# Minibinder replacements at the surface of a bacterial phosphotransferase

The binder covers a surface of a bacterial phosphotransferase where helices and strands form a largely nonpolar patch, bordered by many acidic side chains and an arginine. The 63-residue minibinder lays its first helix across this surface, while its second helix touches the edge. All structures and binding effects described here are predicted by computation rather than measured in a laboratory.

Target sequence: MHDAAIHIRSATEADVEAVFHIRTSVKENHLSLEQMAAMGITPDAIREAIAAESCAWLAKADGKAVGFAMVDAEEGCVFAAFVLPEWEGRGLGRRLMAEAEASLFRRHETIWLETDGRSRASGFYAHLGWMPAATSGNGDVRFEKKRPRPGE

Starting binder sequence: MTLEEKKQKLRELRAVMRMSRRNFRRYREENGLGEDSEPSREFKATMRRYQKRYDELKAEVDQ

Computed backbone of the complex, before any changes:
């Protein structure tokens, strides 16, 4: 085993296949290509989103994409953050979130995401300084984070 | 699908549909397309199909 060279960078339209590969390779919250396409999550839709705004980041290890995050920049929210199972527990999720947050805070004072309030993800977001703001009847929690003060 | 998987799917669908609607509105306005134009009708039909599938999944989550 060796220490991988790890980089986080903005995604481009050329990275759409990698995004879908990661999304369909996670163990928890798995979705197939057919399930996504039937609901409108298609390569073309994601490519159009990336072309329209800065909304996606990749984590790469040894030249291979191993994680990604996506946002809706106009809405001010994070809606996807996934890391391949063998790369979990190495801080990649935190680094992806840092890029997404920095980008959203250019336009928004308060940013948000939704996740299950009792999941491991909620603890992860709380550790990054996200605060619960609202709970839905199905157990989903809206988390919010405020733009850091100057000097942070 | 587990309950959490359904909820995550709904979160992703809401975001992607919202972004698609916004991108199409911009495209329509930039090209002077009316709501009865063929691209507009096709887009609406597609979004109705996705909305229906979204509503069905949401009903399962809300049970």

Each candidate is built from, and compared with, the reference: the best design so far, initially the starting binder.

## V16Q + Y50M

Predicted affinity falls with V16Q + Y50M. Binder Val16, in the first helix, rests against target Ile41, whereas glutamine meets target Ala45. In the second helix, Tyr50 covers target Ala38, Met39 and Gly40, and methionine keeps only the glycine contact. Lost nonpolar packing at either site could be responsible, and neither replacement is kept.

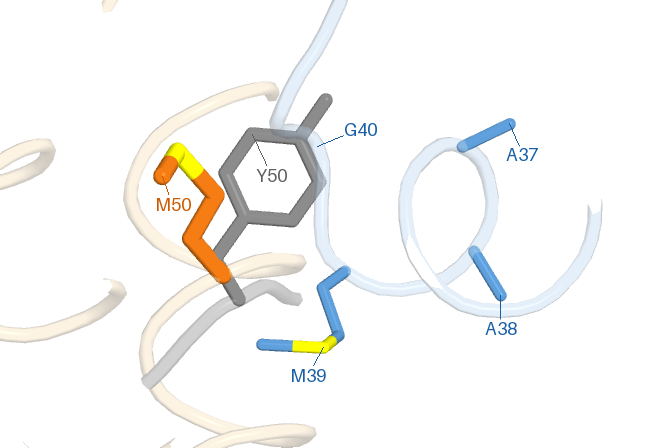
Y50M beside target Ala38, Met39 and Gly40, with the old side chain in gray, the new one in orange and target residues in blue. The close-ups each come from a single predicted structure, whose polar contacts are dashed; the text counts only contacts that most of the models share.

## K9Y

K9Y is predicted to stabilize the complex. Lys9, in the binder's first helix, lies against target Leu31 and Met39; tyrosine retains both and also reaches target Ile41. Binder Glu12 and Val16 gain contact with target Phe79. An aromatic ring probably suits these nonpolar neighbors better than a charged amine does. This candidate becomes the reference.

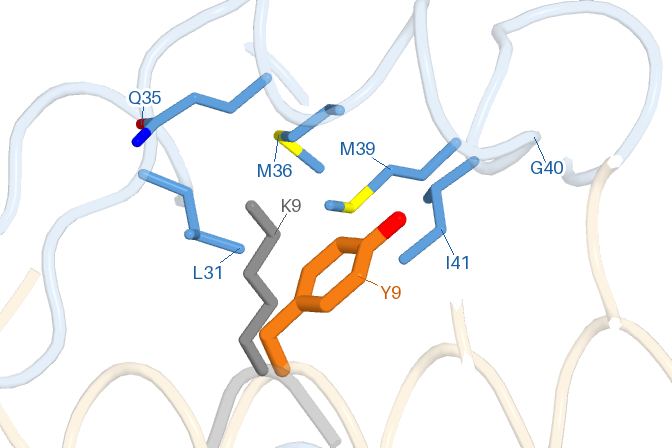
K9Y among target Leu31, Met36, Met39 and Ile41.

## A15M

With A15M, predicted binding is much weaker. Binder Ala15 sits on target Phe79, and methionine extends to target Cys77 and Trp112 as well. The binder shifts, its Gln8 losing a hydrogen bond to the backbone of target Phe79 and its Glu12 losing contact with that residue. The longer side chain seems to displace the helix, so alanine stays.

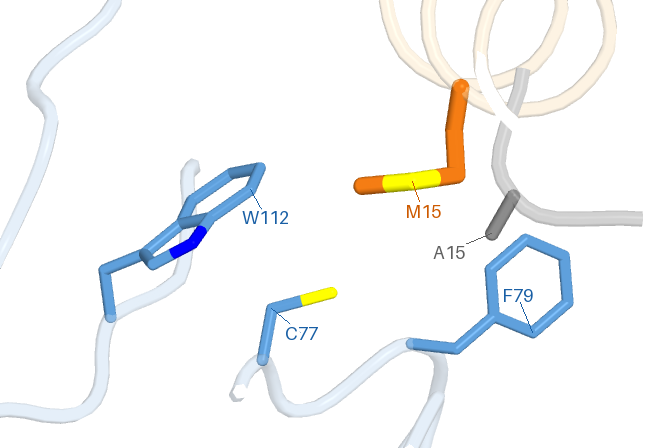
A15M with target Cys77, Phe79 and Trp112.

## R14H

R14H leaves predicted affinity about the same. Binder Arg14 forms a salt bridge with target Glu114, while histidine finds no lasting partner. The bridge may be worth little, or new contacts elsewhere may compensate, including a hydrogen bond from binder Tyr9 to the backbone of target Met39. The reference stands.

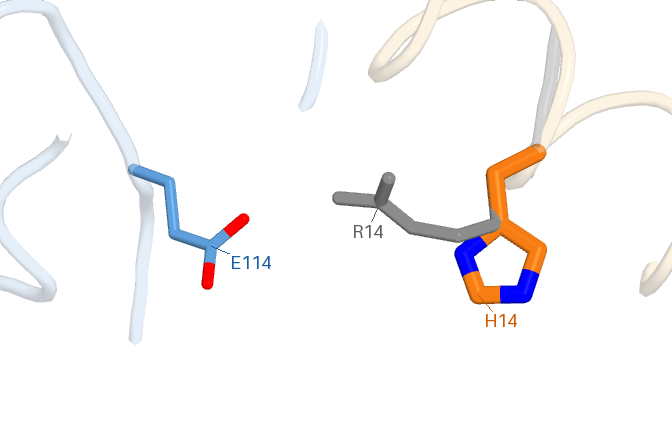
R14H next to target Glu114.

## Y50F

Y50F is computed to be roughly neutral. Either ring at binder position 50 lies against target Met39 and Gly40, suggesting that the tyrosine hydroxyl adds little. Nearby, binder Arg53 trades contact with target Met39 for target Ala38. The replacement is not carried forward.

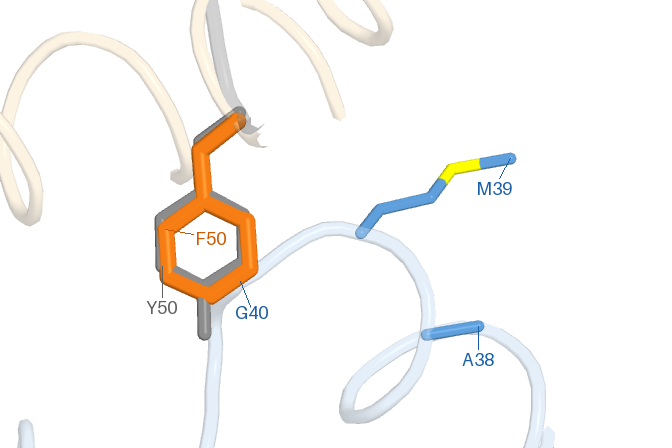
Y50F alongside target Ala38, Met39 and Gly40.

## V16L + V61Y

Predicted binding is essentially unchanged by V16L + V61Y. Leucine at binder position 16 touches target Ile41 and Phe79 just as valine does, and tyrosine near the end of the second helix retains valine's contact with target Asn138. The preserved partners may explain the tolerance. Both valines remain in the reference.

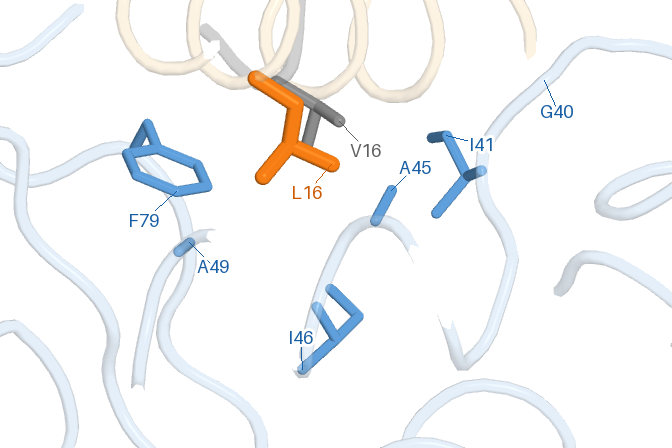
V16L among target Ile41, Ala45, Ile46 and Phe79.

## E4T

E4T makes no appreciable difference to predicted affinity. Binder Glu4, early in the first helix, sits near the similarly charged target Asp116 and Asp140. Threonine removes that charge and only grazes target Asn29 and Asp116. Any repulsion appears to cost little, and Glu4 stays in the binder.

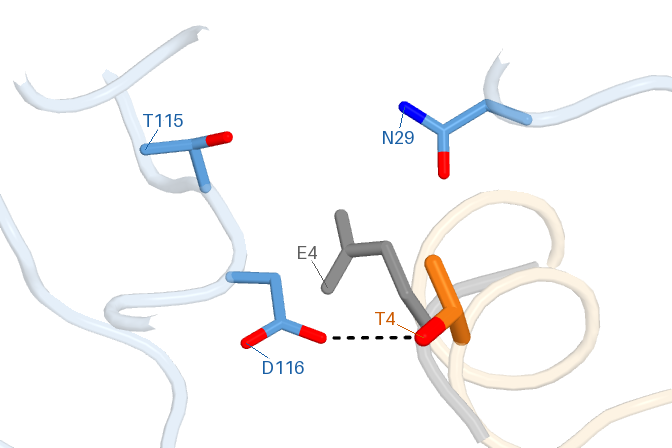
E4T near target Asn29, Thr115 and Asp116.

## E12T

Predicted affinity falls sharply with E12T. Binder Glu12 makes a salt bridge with target Arg23 and lies against target Phe79 and Phe82. Threonine touches target Ile41 and Phe79, but is short and uncharged. Losing the charge pair is a likely cause, and the reference keeps glutamate.

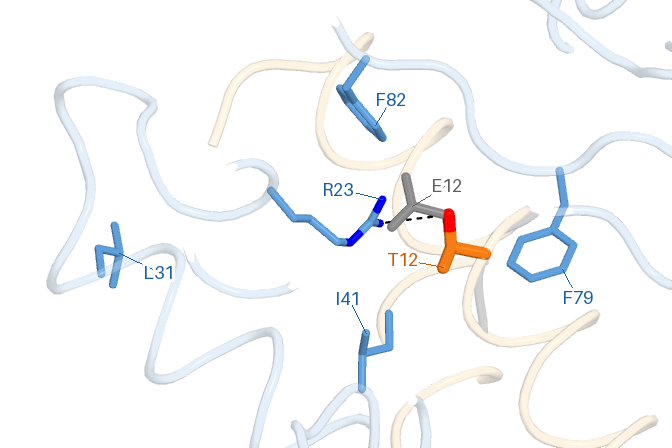
E12T with target Arg23, Ile41, Phe79 and Phe82.

## R14S

R14S has little effect on predicted binding. Serine at binder position 14 gives up the salt bridge to target Glu114, with no new contacts elsewhere. Together with the histidine candidate, this suggests that the bridge is dispensable. The reference is unchanged.

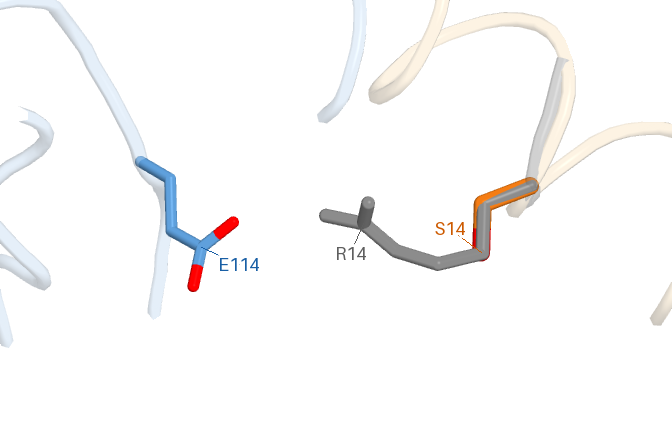
R14S next to target Glu114.

## R11E

R11E is predicted to destabilize the complex severely. Binder Arg11 runs along target Glu114 and Thr115 and forms a salt bridge with target Asp140. The candidate cannot be placed reliably, so its contacts are unknown. Reversing the charge plausibly turns attraction into repulsion in this acidic region, and arginine is retained.

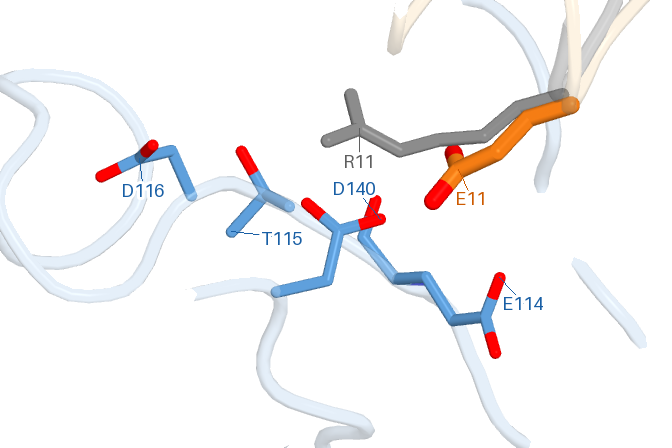
R11E laid onto the reference pose, near target Glu114, Asp116 and Asp140.

## R18L + Y50Q

Predicted affinity holds about level with R18L + Y50Q. Binder Arg18 has salt bridges to target Asp72 and Glu75, whereas leucine simply rests against the latter. Glutamine at binder position 50 exchanges packing against target Met39 and Gly40 for a hydrogen bond to that glycine's backbone. The effects may be small or may offset each other; neither replacement is adopted.

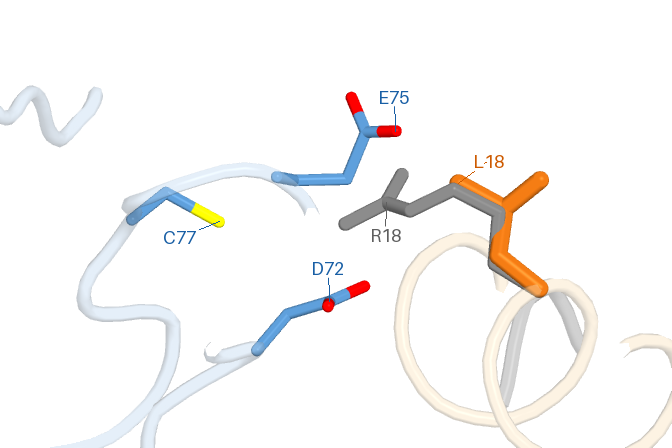
R18L beside target Asp72, Glu75 and Cys77.

## V16W + R53K

V16W + R53K is computed to be unfavorable. Tryptophan at binder position 16 keeps target Ile41 and Phe79 as neighbors and adds target Ala45, Ile46, Ala49 and Met70. In the second helix, Lys53 touches target Ala38 where arginine touches target Met39. As with A15M, binder Gln8 and Glu12 lose their interactions with target Phe79. Crowding by tryptophan is plausible, though its effect is not isolated, and the pair is dropped.

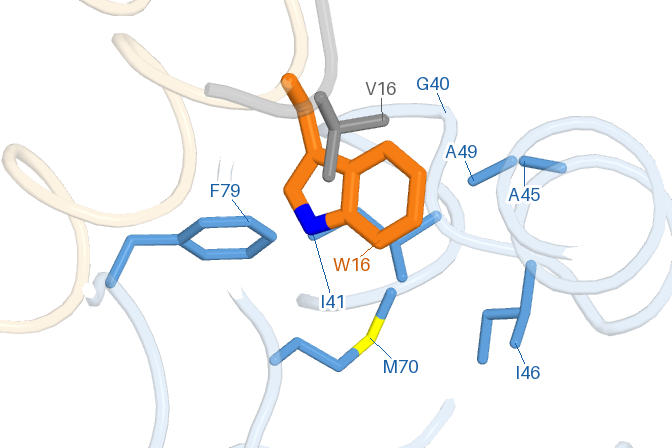
V16W among target Ile41, Ile46, Met70 and Phe79.

## R53F

With R53F, predicted binding is comparable to that of the reference. Arginine and phenylalanine at binder position 53 both lean on target Met39, so a positive charge seems unnecessary here. Elsewhere, binder Lys7 loses its salt bridge to target Asp140. The reference stays as it is.

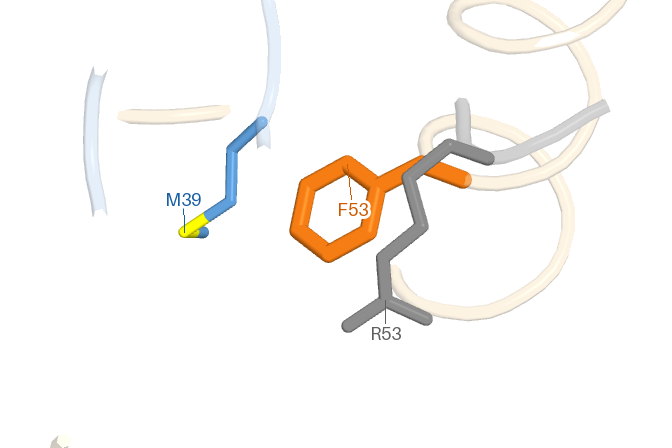
R53F against target Met39.

## V16A + R22S

Predicted binding is far weaker with V16A + R22S. In the reference, binder Val16 contacts target Ile41 and Phe79, and binder Arg22 forms salt bridges with target Glu53, Asp72 and Glu74. No dependable arrangement emerges for the candidate. Reduced nonpolar bulk, lost charge pairing or both could account for the result, and neither replacement is kept.

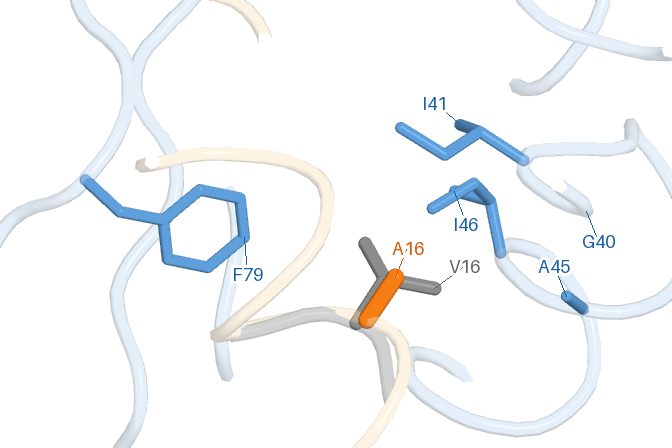
V16A with target Ile41, Ile46 and Phe79.

## E4R + E12R

E4R + E12R is computed to be strongly unfavorable. The candidate's position on the target is too uncertain to assign contacts. Arginine at binder position 4 might complement target Asp116 and Asp140, but at position 12 it replaces the acidic partner of target Arg23 with a like charge. The latter is the likelier culprit given E12T, although this pair cannot establish that. Both glutamates stay.

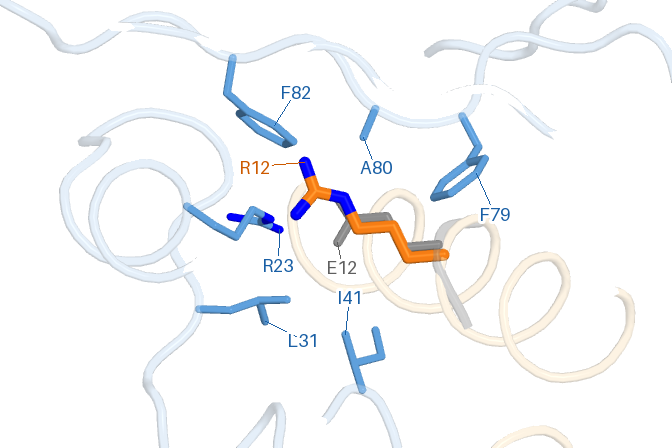
E12R laid onto the reference pose, beside target Arg23, Phe79 and Phe82.

## R22F + N23G

Predicted affinity falls steeply with R22F + N23G, and the modelled placement is unreliable. Phenylalanine cannot reproduce the salt bridges from binder Arg22 to target Glu53, Asp72 and Glu74. Binder Asn23 only brushes target Glu48, Ala49 and Ala52, but glycine there could loosen the first helix. Either effect may contribute, and the reference stands.

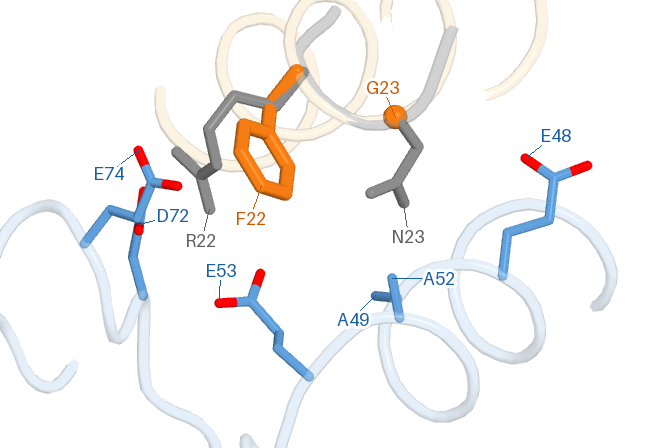
R22F + N23G laid onto the reference pose, near target Ala52, Glu53, Asp72 and Glu74.

## M19A

M19A is predicted to destabilize the complex greatly. Binder Met19 nestles among target Ala49, Cys55, Asp72 and Phe79. With alanine, the binder has no well-defined position on the target. A methyl group probably leaves empty the space that the long, flexible methionine fills, so methionine is retained.

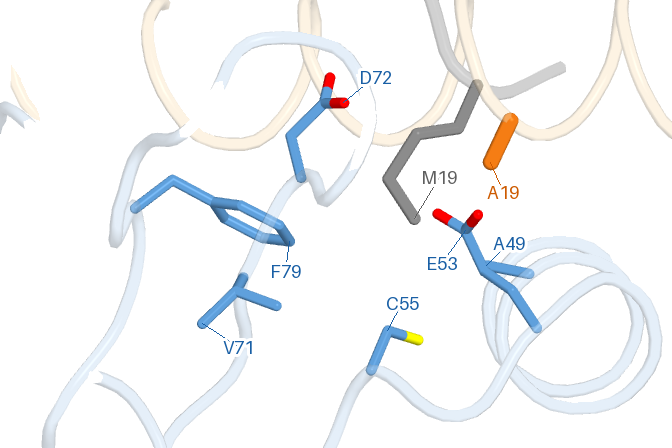
M19A among target Ala49, Cys55, Asp72 and Phe79.

## E12W

E12W makes predicted binding much weaker. Tryptophan at binder position 12 spreads over target Arg23, Met36, Ile41, Ile46 and Phe79, but lacks glutamate's salt bridge to the arginine. Binder Gln8 also loses its hydrogen bond to the backbone of target Phe79 and its contact with target Phe82. Extra nonpolar contact apparently cannot make up for these losses, and the replacement is discarded.

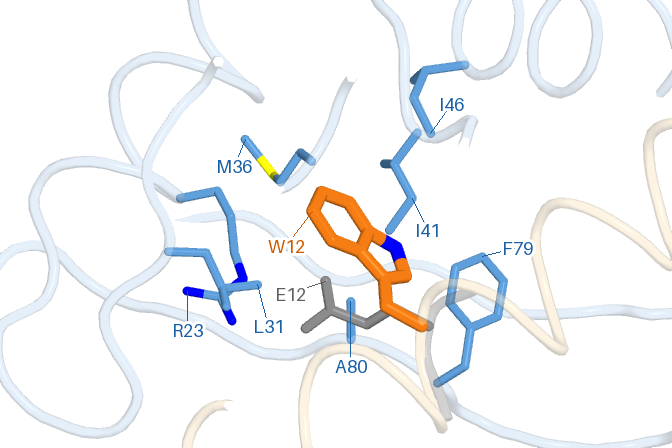
E12W with target Arg23, Met36, Ile41, Ile46 and Phe79.

## L13I + R53A

Predicted affinity rises substantially with L13I + R53A. Isoleucine at binder position 13 contacts target Met39 and Ile41, as leucine does, and alanine at binder position 53 still touches target Met39. Binder Met1 gains contact with target Asn29, His30 and Leu31. A closer fit around target Met39 is conceivable, but the unchanged partners at the replaced sites do not explain so large a gain, and neither replacement can be credited alone. This candidate becomes the reference.

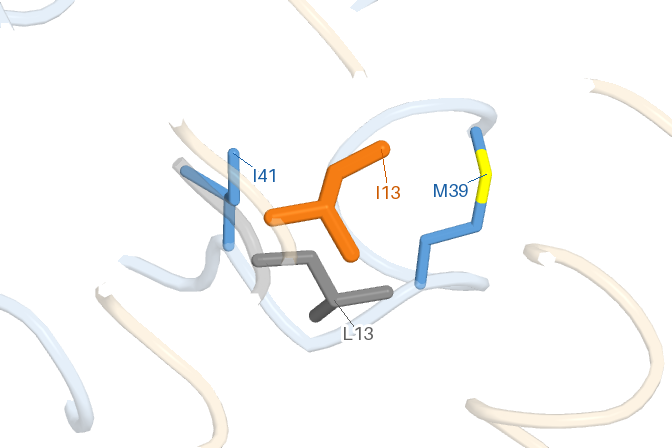
L13I beside target Met39 and Ile41.

## K9Y + L13I + R53A

The best design overall carries K9Y + L13I + R53A. Its predicted binding is far stronger than that of the starting binder, and its interface is modelled with confidence.

Final binder sequence: MTLEEKKQYLREIRAVMRMSRRNFRRYREENGLGEDSEPSREFKATMRRYQKAYDELKAEVDQ

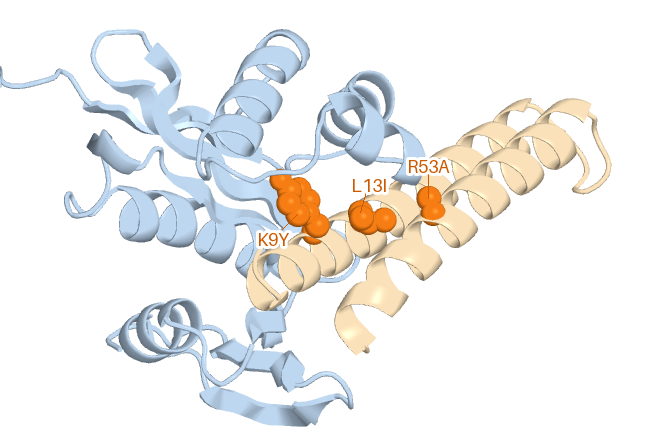
The whole final complex, with the target in pale blue, the binder in pale orange and the side chains of K9Y, L13I and R53A as orange spheres.

## What the predictions favor on this target

The predictions favor a first helix that combines fitted nonpolar side chains with particular charges. Binder position 12 calls for glutamate opposite target Arg23, and position 11 for arginine near target Asp140. Binder Arg22, facing target Glu53, Asp72 and Glu74, also appears important, although it is only ever replaced alongside another residue.

Around target Phe79, size seems decisive. The favored binder residues are a small alanine at 15, a long methionine at 19 and, on the evidence of paired replacements, a medium aliphatic residue such as valine or leucine at 16. Tyrosine is preferred to lysine at binder position 9; in the final model it lies against target Arg23, His30, Leu31 and Met36, with hydrogen bonds to the arginine and the leucine's backbone. Beside target Met39, binder Ile13 and Ala53 are favored as a pair.

Binder positions 4, 14, 18, 50 and 61 each accept at least one replacement with little predicted change, the evidence for 18 and 61 coming from pairs. The predictions argue against reversing the charge at binder position 11, giving up the acid at 12, shortening 19 to alanine, or adding bulk that pulls binder Gln8 away from the backbone of target Phe79, even when that bulk touches more of the target.